Interviewer: The target is a DUF4258 domain-containing protein from the Microgenomates group: MVLKIIFTKHAKEVKFPLLAKHGFRLTEANVVVAINSPDHEDKDTEPPNVIASKSFDRRHVLRVVYKKEGDIIKVITFYPAEKGRYY

The starting antibody Fv, numbered sequentially along each chain, is: VH: EVQLLESGGGLVQPGGSLRLSCAASGFPFEISEMSWVRQAPGKGLEWVSSIESVADEIYYADSVKGRFTISRDNSKNTLYLQMNSLRAEDTAVYYCARTDEFPIRPEEATVVWGQGTTVTVSS VL: QAVLTQPASLSASPGASASLTCTLRSGINVGRKLIYWYQQKPGSPPQYLLRYLSDSDKQQGSGVPSRFSGSKDASANAGILLISGLQSEDEADYYCMIVHNNPDVFGGGTKLTVL

Folding the sequences together gives this model.
């Protein structure tokens, strides 16, 4: 069963535009890939939230904070980080 | 040039409150994770709190959780630390820091610490 | 068990090399961690020196001399700050830092004395 991934209004209206303003052209697809095929998951720091990390270029990972609510996955926030900083 | 300038330290009695400010310039503050790090006299560095670029994620050291509140105002390039219920063990120099280097451009690529502001909690 | 362990002090002669270690707690793999290094002189804030993930993923701080370099010792589960060609101004406290469970975690610091 594939869970539906939804984005909060904050993620769509604040996070994507802010990152694009500073040259990070991340898409909803990048976030979905990070959730579905992460390089690393942290389920311990802020349960029930999961923090997924996925490499998206040579020096950076995309970190995605999400939680599972029944049959949906809600994207809480996301941000780029340097590889190795968090995992 | 990248600068962080802390202010708001002082002498306060136990149980009192102080609000620290950190004015930032020379880097894209609004996409930067910011931190407070403190150093008690003669001691090492202790992380206090961190705040994500738009305050979606906020983290506190266990020693300050429930008493300190980190915040930011991206329109003013300013980081804040509200310190309540102060204790003698909170006596330290408090540094504002950008400890995660996440540059888009080489001239913005720096990890930087402020000069610090001193908080003394004493009867 | 501390997350990061640094020796409290280290002495070395001018012109020699000093190898400062930052040992990670069992269960944290040094090979996957970005290790940050800071220098602090008395009465001054910490100054960023460098960060090291691997030889292909590292960064020297602005204005930091090339005689400061990072490496790792996988068998000791440790980050290494190497200072070659020691000078008297290198006498300082040195801190390592990693992110662990989303807080920044500092080592206890090493006081380097240049004799």
């Amino acid at each position: 069963m594939v869970l539906k991934i939804i984005f909060t209004k904050h993620a769509k209206e604040v996070k994507f535009p802010l990152l694009a303003k500073h040259g990070f052209r991340l898409t909803e697809a990048n976030v979905v890939v990070a959730i579905n095929s992460p390089d690393h998951e942290d389920k311990d720091t802020e349960p029930p939230n999961v923090i997924a990390s996925k490499s998206f270029d040579r020096r950076h990972v995309l970190r995605v904070v999400y939680k599972k609510e029944g049959d949906i996955i809600k994207v809480i926030t996301f941000y780029p980080a340097e590889k190795g900083r968090y995992y | 040039e990248v600068q962080l300038l802390e202010s708001g330290g002082g002498l306060v009695q136990p149980g009192g409150s102080l609000r620290l400010s950190c004015a930032a310039s020379g880097f894209p503050f609004e996409i930067s994770e910011m931190s407070w790090v403190r150093q008690a006299p003669g001691k090492g560095l202790e992380w206090v709190s961190s705040i994500e670029s738009v305050a979606d994620e906020i983290y506190y050291a266990d020693s300050v959780k429930g008493r300190f509140t980190i915040s930011r105002d991206n329109s003013k390039n300013t980081l804040y630390l509200q310190m309540n219920s102060l204790r003698a063990e909170d006596t330290a120099v408090y540094y504002c820091a950008r400890t995660d280097e996440f540059p888009i451009r080489p001239e913005e690529a720096t990890v930087v610490w402020g000069q610090g502001t001193t908080v003394t909690v004493s009867s | 068990q501390a997350v990061l362990t640094q020796p409290a002090s280290l002495s070395a002669s001018p012109g020699a090399s000093a190898s400062l270690t930052c040992t990670l707690r069992s269960g944290i793999n040094v090979g996957r961690k970005l290790i940050y290094w800071y220098q602090q002189k008395p009465g001054s804030p910490p100054q960023y020196l460098l960060r090291y993930l691997s030889d292909s993923d590292k960064q020297q701080g602005s204005g930091v001399p090339s005689r400061f370099s990072g490496s790792k010792d996988a068998s000791a589960n440790a980050g290494i700050l190497l200072i070659s060609g020691l000078q008297s101004e290198d006498e300082a406290d040195y801190y390592c830092m990693i992110v662990h469970n989303n807080p920044d975690v500092f080592g206890g610091g090493t006081k380097l004395t240049v004799l």

Designer: All structures and binding effects here are inferred by computation, not measured.

Interviewer: What does the first step, VH p.Pro103Ala + VL p.Leu34Ile + VL p.Leu53Phe, do?

Designer: Predicted affinity falls sharply, so the start remains the working design. Originally, VL Leu34 lies against target Gly84 and Arg85, VL Leu53 meets target Lys83, and VH Pro103 has no stable partner. The variant cannot be placed reliably, and no single change can be blamed.

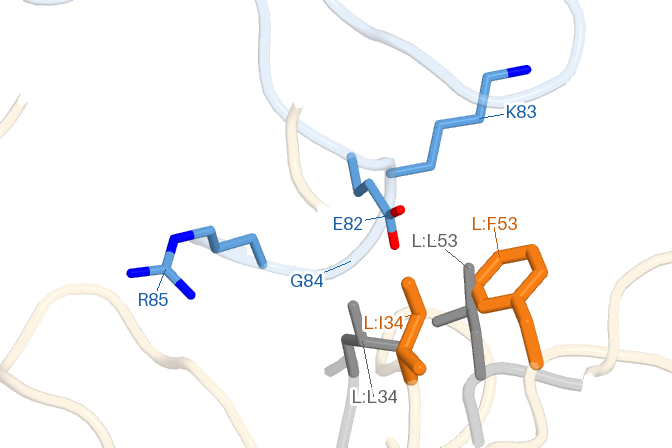
VL p.Leu34Ile + VL p.Leu53Phe near target Lys83, Gly84 and Arg85, with old side chains gray, new ones orange and target residues blue. Each close-up shows one of several predicted models, with close polar atoms joined by dashes; the text follows the consensus of the predictions, so the two can differ.

Interviewer: And VH p.Glu57Leu?

Designer: Computed binding goes up, and the change is kept. Glutamate sits against target Thr77, close to the like-charged Glu46; leucine nestles against target Val65, Thr77 and Tyr79. Less repulsion and more nonpolar contact probably both contribute.

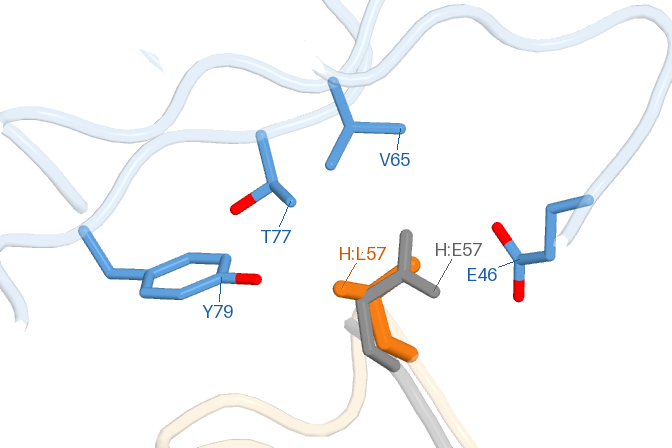
VH p.Glu57Leu with target Glu46, Val65, Thr77 and Tyr79.

Interviewer: What about VH p.Ile104Arg?

Designer: It is predicted to be harmless, without enough benefit to be kept. Isoleucine contacts target His22 and Phe24; arginine retains Phe24 and hydrogen-bonds to the target's Gly23 backbone, apparently an even trade.

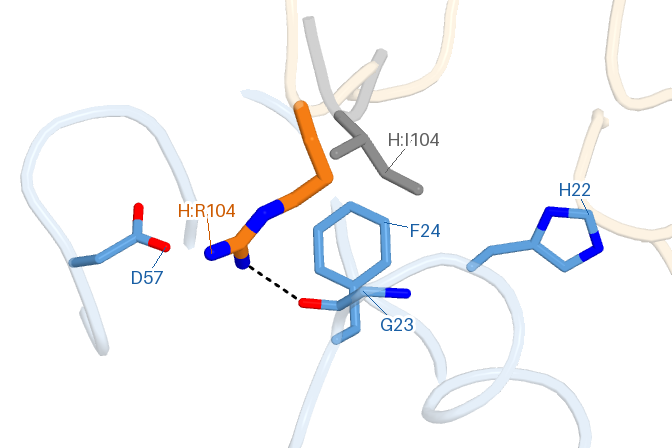
VH p.Ile104Arg beside target His22, Gly23 and Phe24.

Interviewer: How does VH p.Glu30Arg + VL p.Tyr36Leu + VL p.Asn102Ser fare?

Designer: The modelled interface deteriorates severely, and the set is dropped. Beforehand, VH Glu30 pairs with target Lys21, VL Tyr36 hydrogen-bonds to target Arg85, and VL Asn102 touches target Thr45 and Tyr86. Charge reversal beside a lysine could hurt, but the changes come together and yield no trustworthy pose.

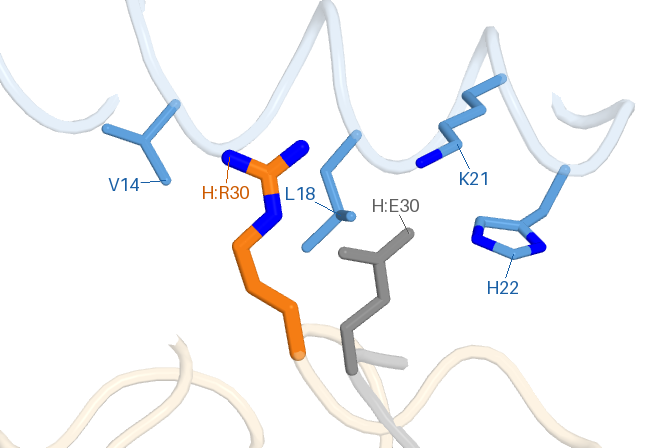
VH p.Glu30Arg, overlaid on the earlier pose, with target Leu18, Lys21 and His22.

Interviewer: And VH p.Glu33Ser + VH p.Glu101Lys + VH p.Pro106Tyr?

Designer: Computed binding goes down, so the working design stands. Serine loses VH Glu33's salt bridge to target Arg85 and hydrogen bond to Tyr86. Either residue at VH 101 only grazes target Glu82, and neither at VH 106 makes lasting contact. Their separate effects are unresolved.

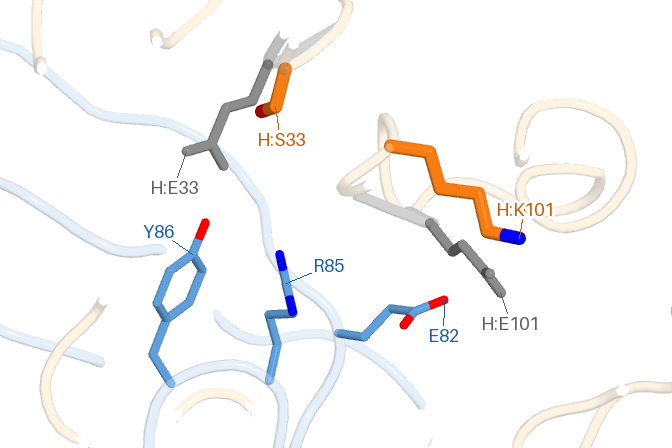
VH p.Glu33Ser + VH p.Glu101Lys near target Glu82, Arg85 and Tyr86.

Interviewer: What happens with VH p.Ile31Thr?

Designer: It is predicted to be harmful, so isoleucine stays. Both residues rest against target Leu18 and His22, and the contacts do not explain the loss.

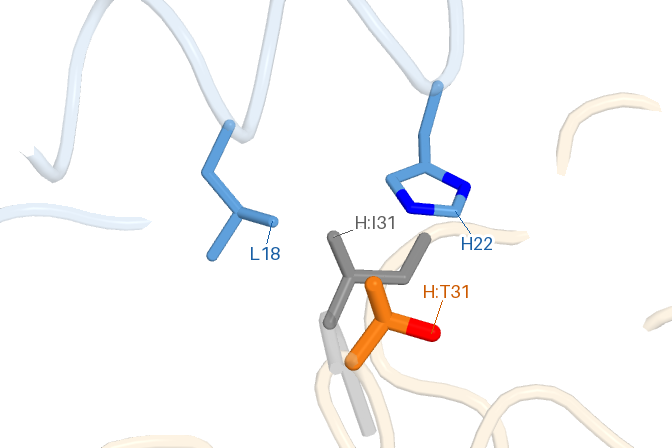
VH p.Ile31Thr with target Leu18 and His22.

Interviewer: And VH p.Leu57Val?

Designer: Predicted affinity falls, and leucine is retained. Valine merely brushes target Glu46. One carbon smaller, it seems unable to reach target Val65, Thr77 and Tyr79 as leucine does.

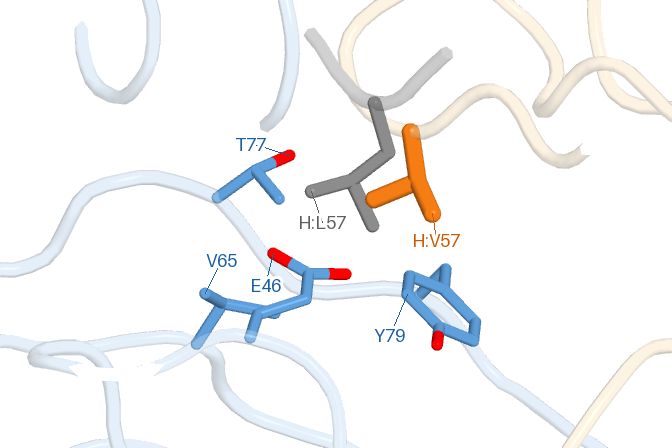
VH p.Leu57Val among target Glu46, Val65, Thr77 and Tyr79.

Interviewer: What does VL p.Pro103Arg do?

Designer: The modelled interface improves, and arginine joins the working design. Proline has no consistent partner, whereas arginine forms a salt bridge with target Glu46. That plausibly outweighs losing VH Tyr59's hydrogen bond to the same glutamate.

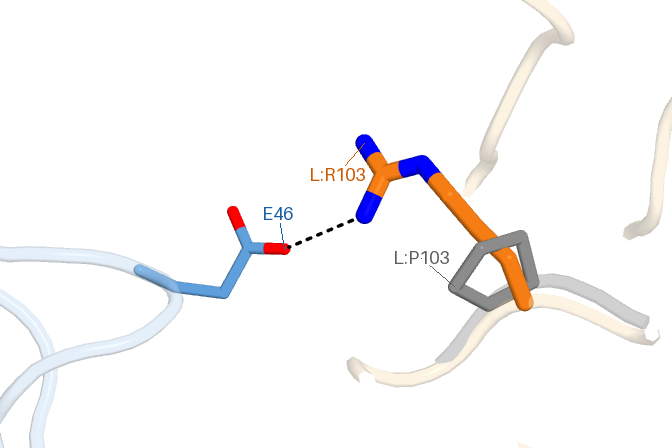
VL p.Pro103Arg beside target Glu46.

Interviewer: How about VH p.Glu33Thr + VH p.Glu52Ile + VH p.Ile104Arg?

Designer: This step is predicted to be helpful, and all three carry forward. VH Thr33 gives up the bonds to target Arg85 and Tyr86. VH Ile52 trades a salt bridge with target Lys15 for packing against target Tyr79 and Tyr86. At VH 104, isoleucine by now only skims target His22, while arginine meets target Phe24 and makes a backbone hydrogen bond with Arg59. Covering aromatic surface may repay the lost salt bridges, though the credit belongs to the set.

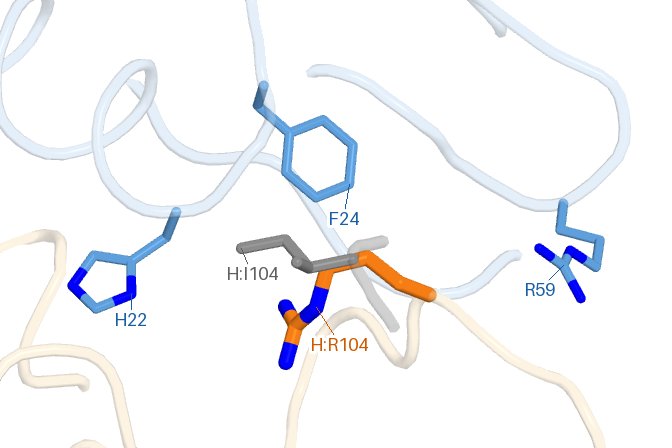
VH p.Ile104Arg with target His22, Phe24 and Arg59.

Interviewer: And VH p.Val54Gly + VH p.Thr99Tyr + VL p.Asn102Phe?

Designer: Computed binding goes down, and none is kept. Glycine loses valine's contacts with target Lys15, Leu19 and Tyr79. Tyrosine presses on target Arg85, which threonine hardly reaches. Phenylalanine adds target Ile51 but forfeits asparagine's hydrogen bonds to target Arg63 and Tyr79. The added packing apparently cannot cover the losses.

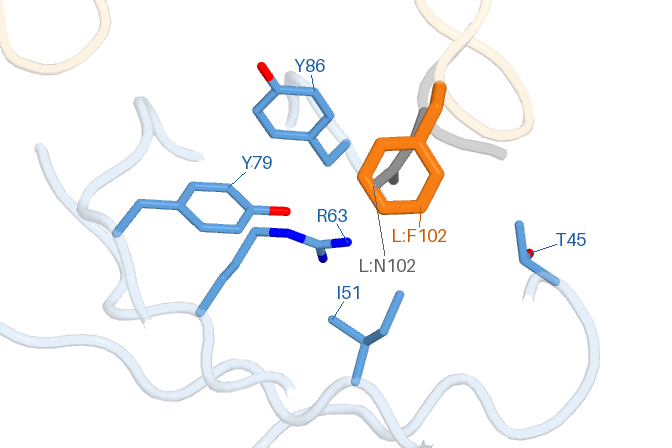
VL p.Asn102Phe among target Thr45, Ile51, Arg63, Tyr79 and Tyr86.

Interviewer: What comes of VH p.Ile52Ala?

Designer: The modelled interface deteriorates, so isoleucine remains. Alanine loses the contacts with target Tyr79 and Tyr86, suggesting that these rings need more nonpolar bulk than a methyl group offers.

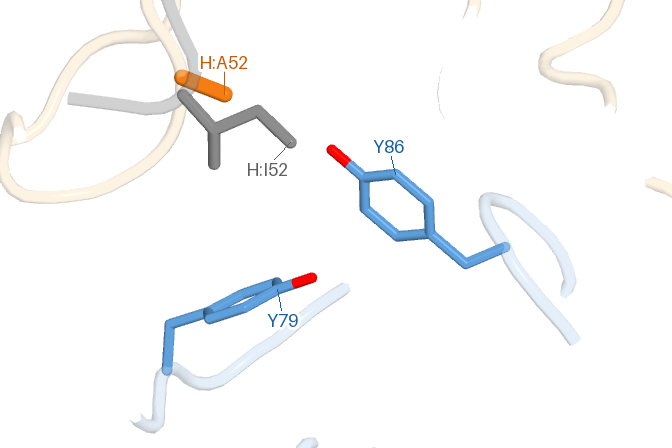
VH p.Ile52Ala beside target Tyr79 and Tyr86.

Interviewer: And VH p.Glu30Trp?

Designer: Predicted affinity falls, and glutamate stays. Tryptophan still touches target Leu18 but loses the salt bridge to Lys21 and the hydrogen bond to His22. Polar pairing seems to matter more here than size.

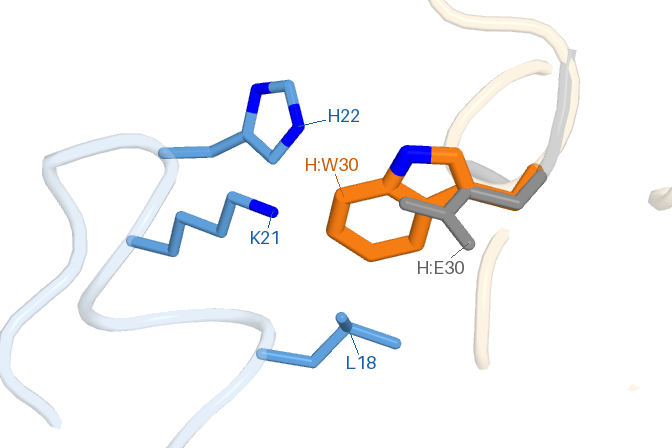
VH p.Glu30Trp near target Leu18, Lys21 and His22.

Interviewer: How does VH p.Ile31Asp fare?

Designer: Computed binding holds level, leaving the working design as it is. Aspartate lets go of target Leu18 but bonds with Lys21 and His22. Neighbouring VH Glu30 loses its own hydrogen bond to that histidine, so gains and losses may cancel.

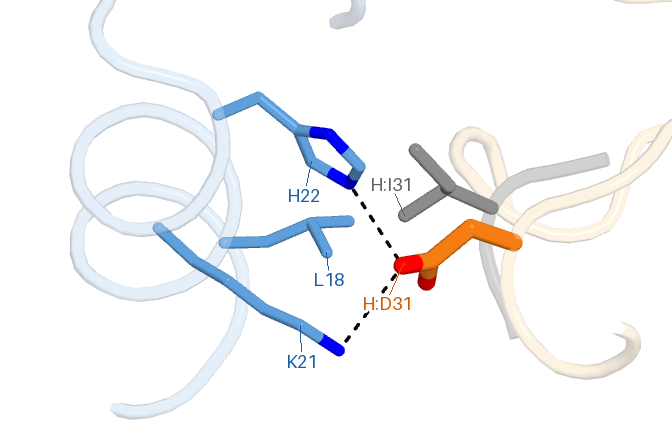
VH p.Ile31Asp with target Leu18, Lys21 and His22.

Interviewer: What about VH p.Val54Ala?

Designer: The change is predicted to be harmless, though it is not adopted. Alanine sheds the packing against target Leu19 and Tyr79 but preserves the backbone hydrogen bond to Lys15, which may be the more important contact.

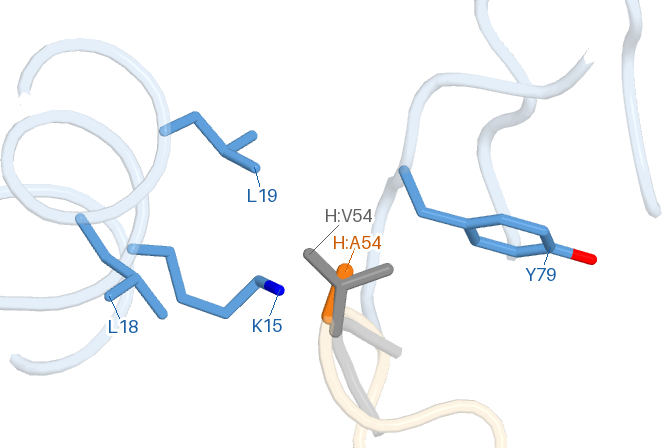
VH p.Val54Ala near target Lys15, Leu19 and Tyr79.

Interviewer: And VH p.Ile31Asn?

Designer: Predicted affinity is about the same, and isoleucine stays. Asparagine keeps target His22 and loses Leu18. This position therefore seems not to require a hydrophobic residue; the threonine result, from an earlier working design, remains unexplained.

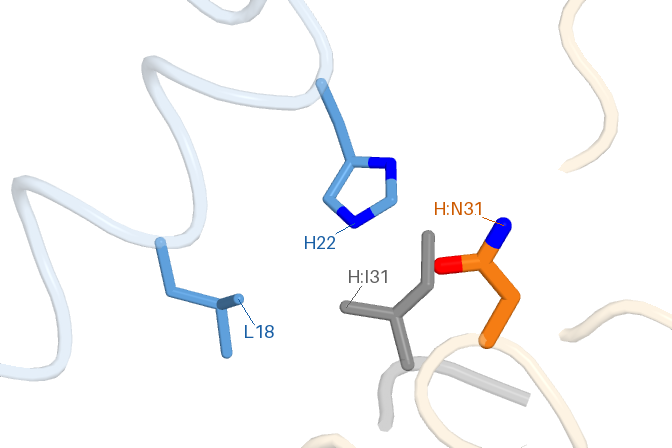
VH p.Ile31Asn beside target Leu18 and His22.

Interviewer: What does VH p.Leu57Arg do?

Designer: Computed binding is essentially unchanged, so leucine remains. Leucine now leans on target Tyr79, whereas arginine touches target Thr77 and forms a salt bridge with Glu46. Charge pairing apparently substitutes for nonpolar contact.

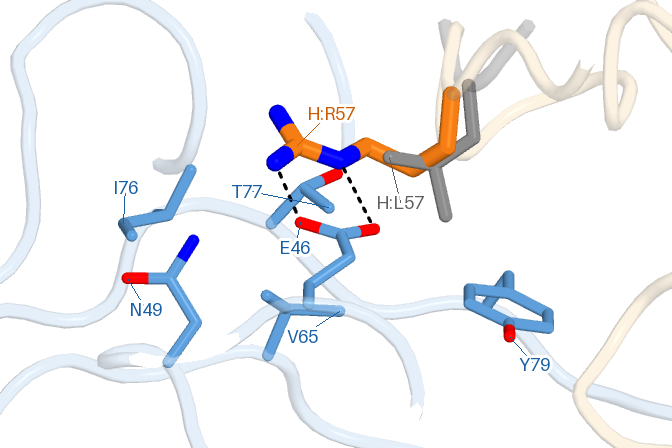
VH p.Leu57Arg among target Glu46, Val65, Thr77 and Tyr79.

Interviewer: Which design ranks best overall?

Designer: The one carrying VH p.Glu33Thr + VH p.Glu52Ile + VH p.Glu57Leu + VH p.Ile104Arg + VL p.Pro103Arg. Its predicted binding is far better than the start's, and its interface is confidently modelled: VH: EVQLLESGGGLVQPGGSLRLSCAASGFPFEISTMSWVRQAPGKGLEWVSSIISVADLIYYADSVKGRFTISRDNSKNTLYLQMNSLRAEDTAVYYCARTDEFPRRPEEATVVWGQGTTVTVSS VL: QAVLTQPASLSASPGASASLTCTLRSGINVGRKLIYWYQQKPGSPPQYLLRYLSDSDKQQGSGVPSRFSGSKDASANAGILLISGLQSEDEADYYCMIVHNNRDVFGGGTKLTVL

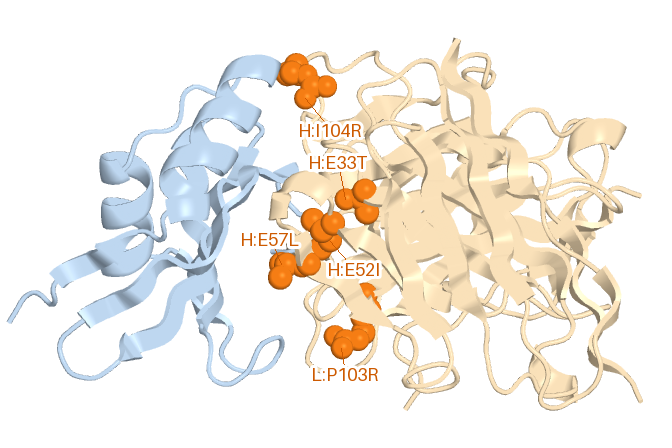
The whole complex, with the target pale blue, the binder pale orange and side chains differing from the start as orange spheres.

Interviewer: What does this target want from a binder?

Designer: The predictions favor a sizeable nonpolar residue at VH 52, against target Tyr79 and Tyr86. At VH 57 they favor leucine or arginine, and at VH 30, glutamate facing target Lys21 and His22. Arginine is preferred to proline at VL 103, although its salt bridge does not persist in the best design's model.

That model also rests on aromatic VH Phe102 against target Phe24 and Pro80. VH Glu101, VL Leu34 and VL Tyr36 surround target Arg85, VL Arg51 pairs with target Glu82, and VL Asn102 hydrogen-bonds to target Arg63 and Tyr79. None of these is varied alone.

There is some freedom: VH 31 accepts aspartate or asparagine, and VH 54 accepts alanine. The predictions argue against glutamate or valine at VH 57, alanine at VH 52, tryptophan at VH 30 and threonine at VH 31.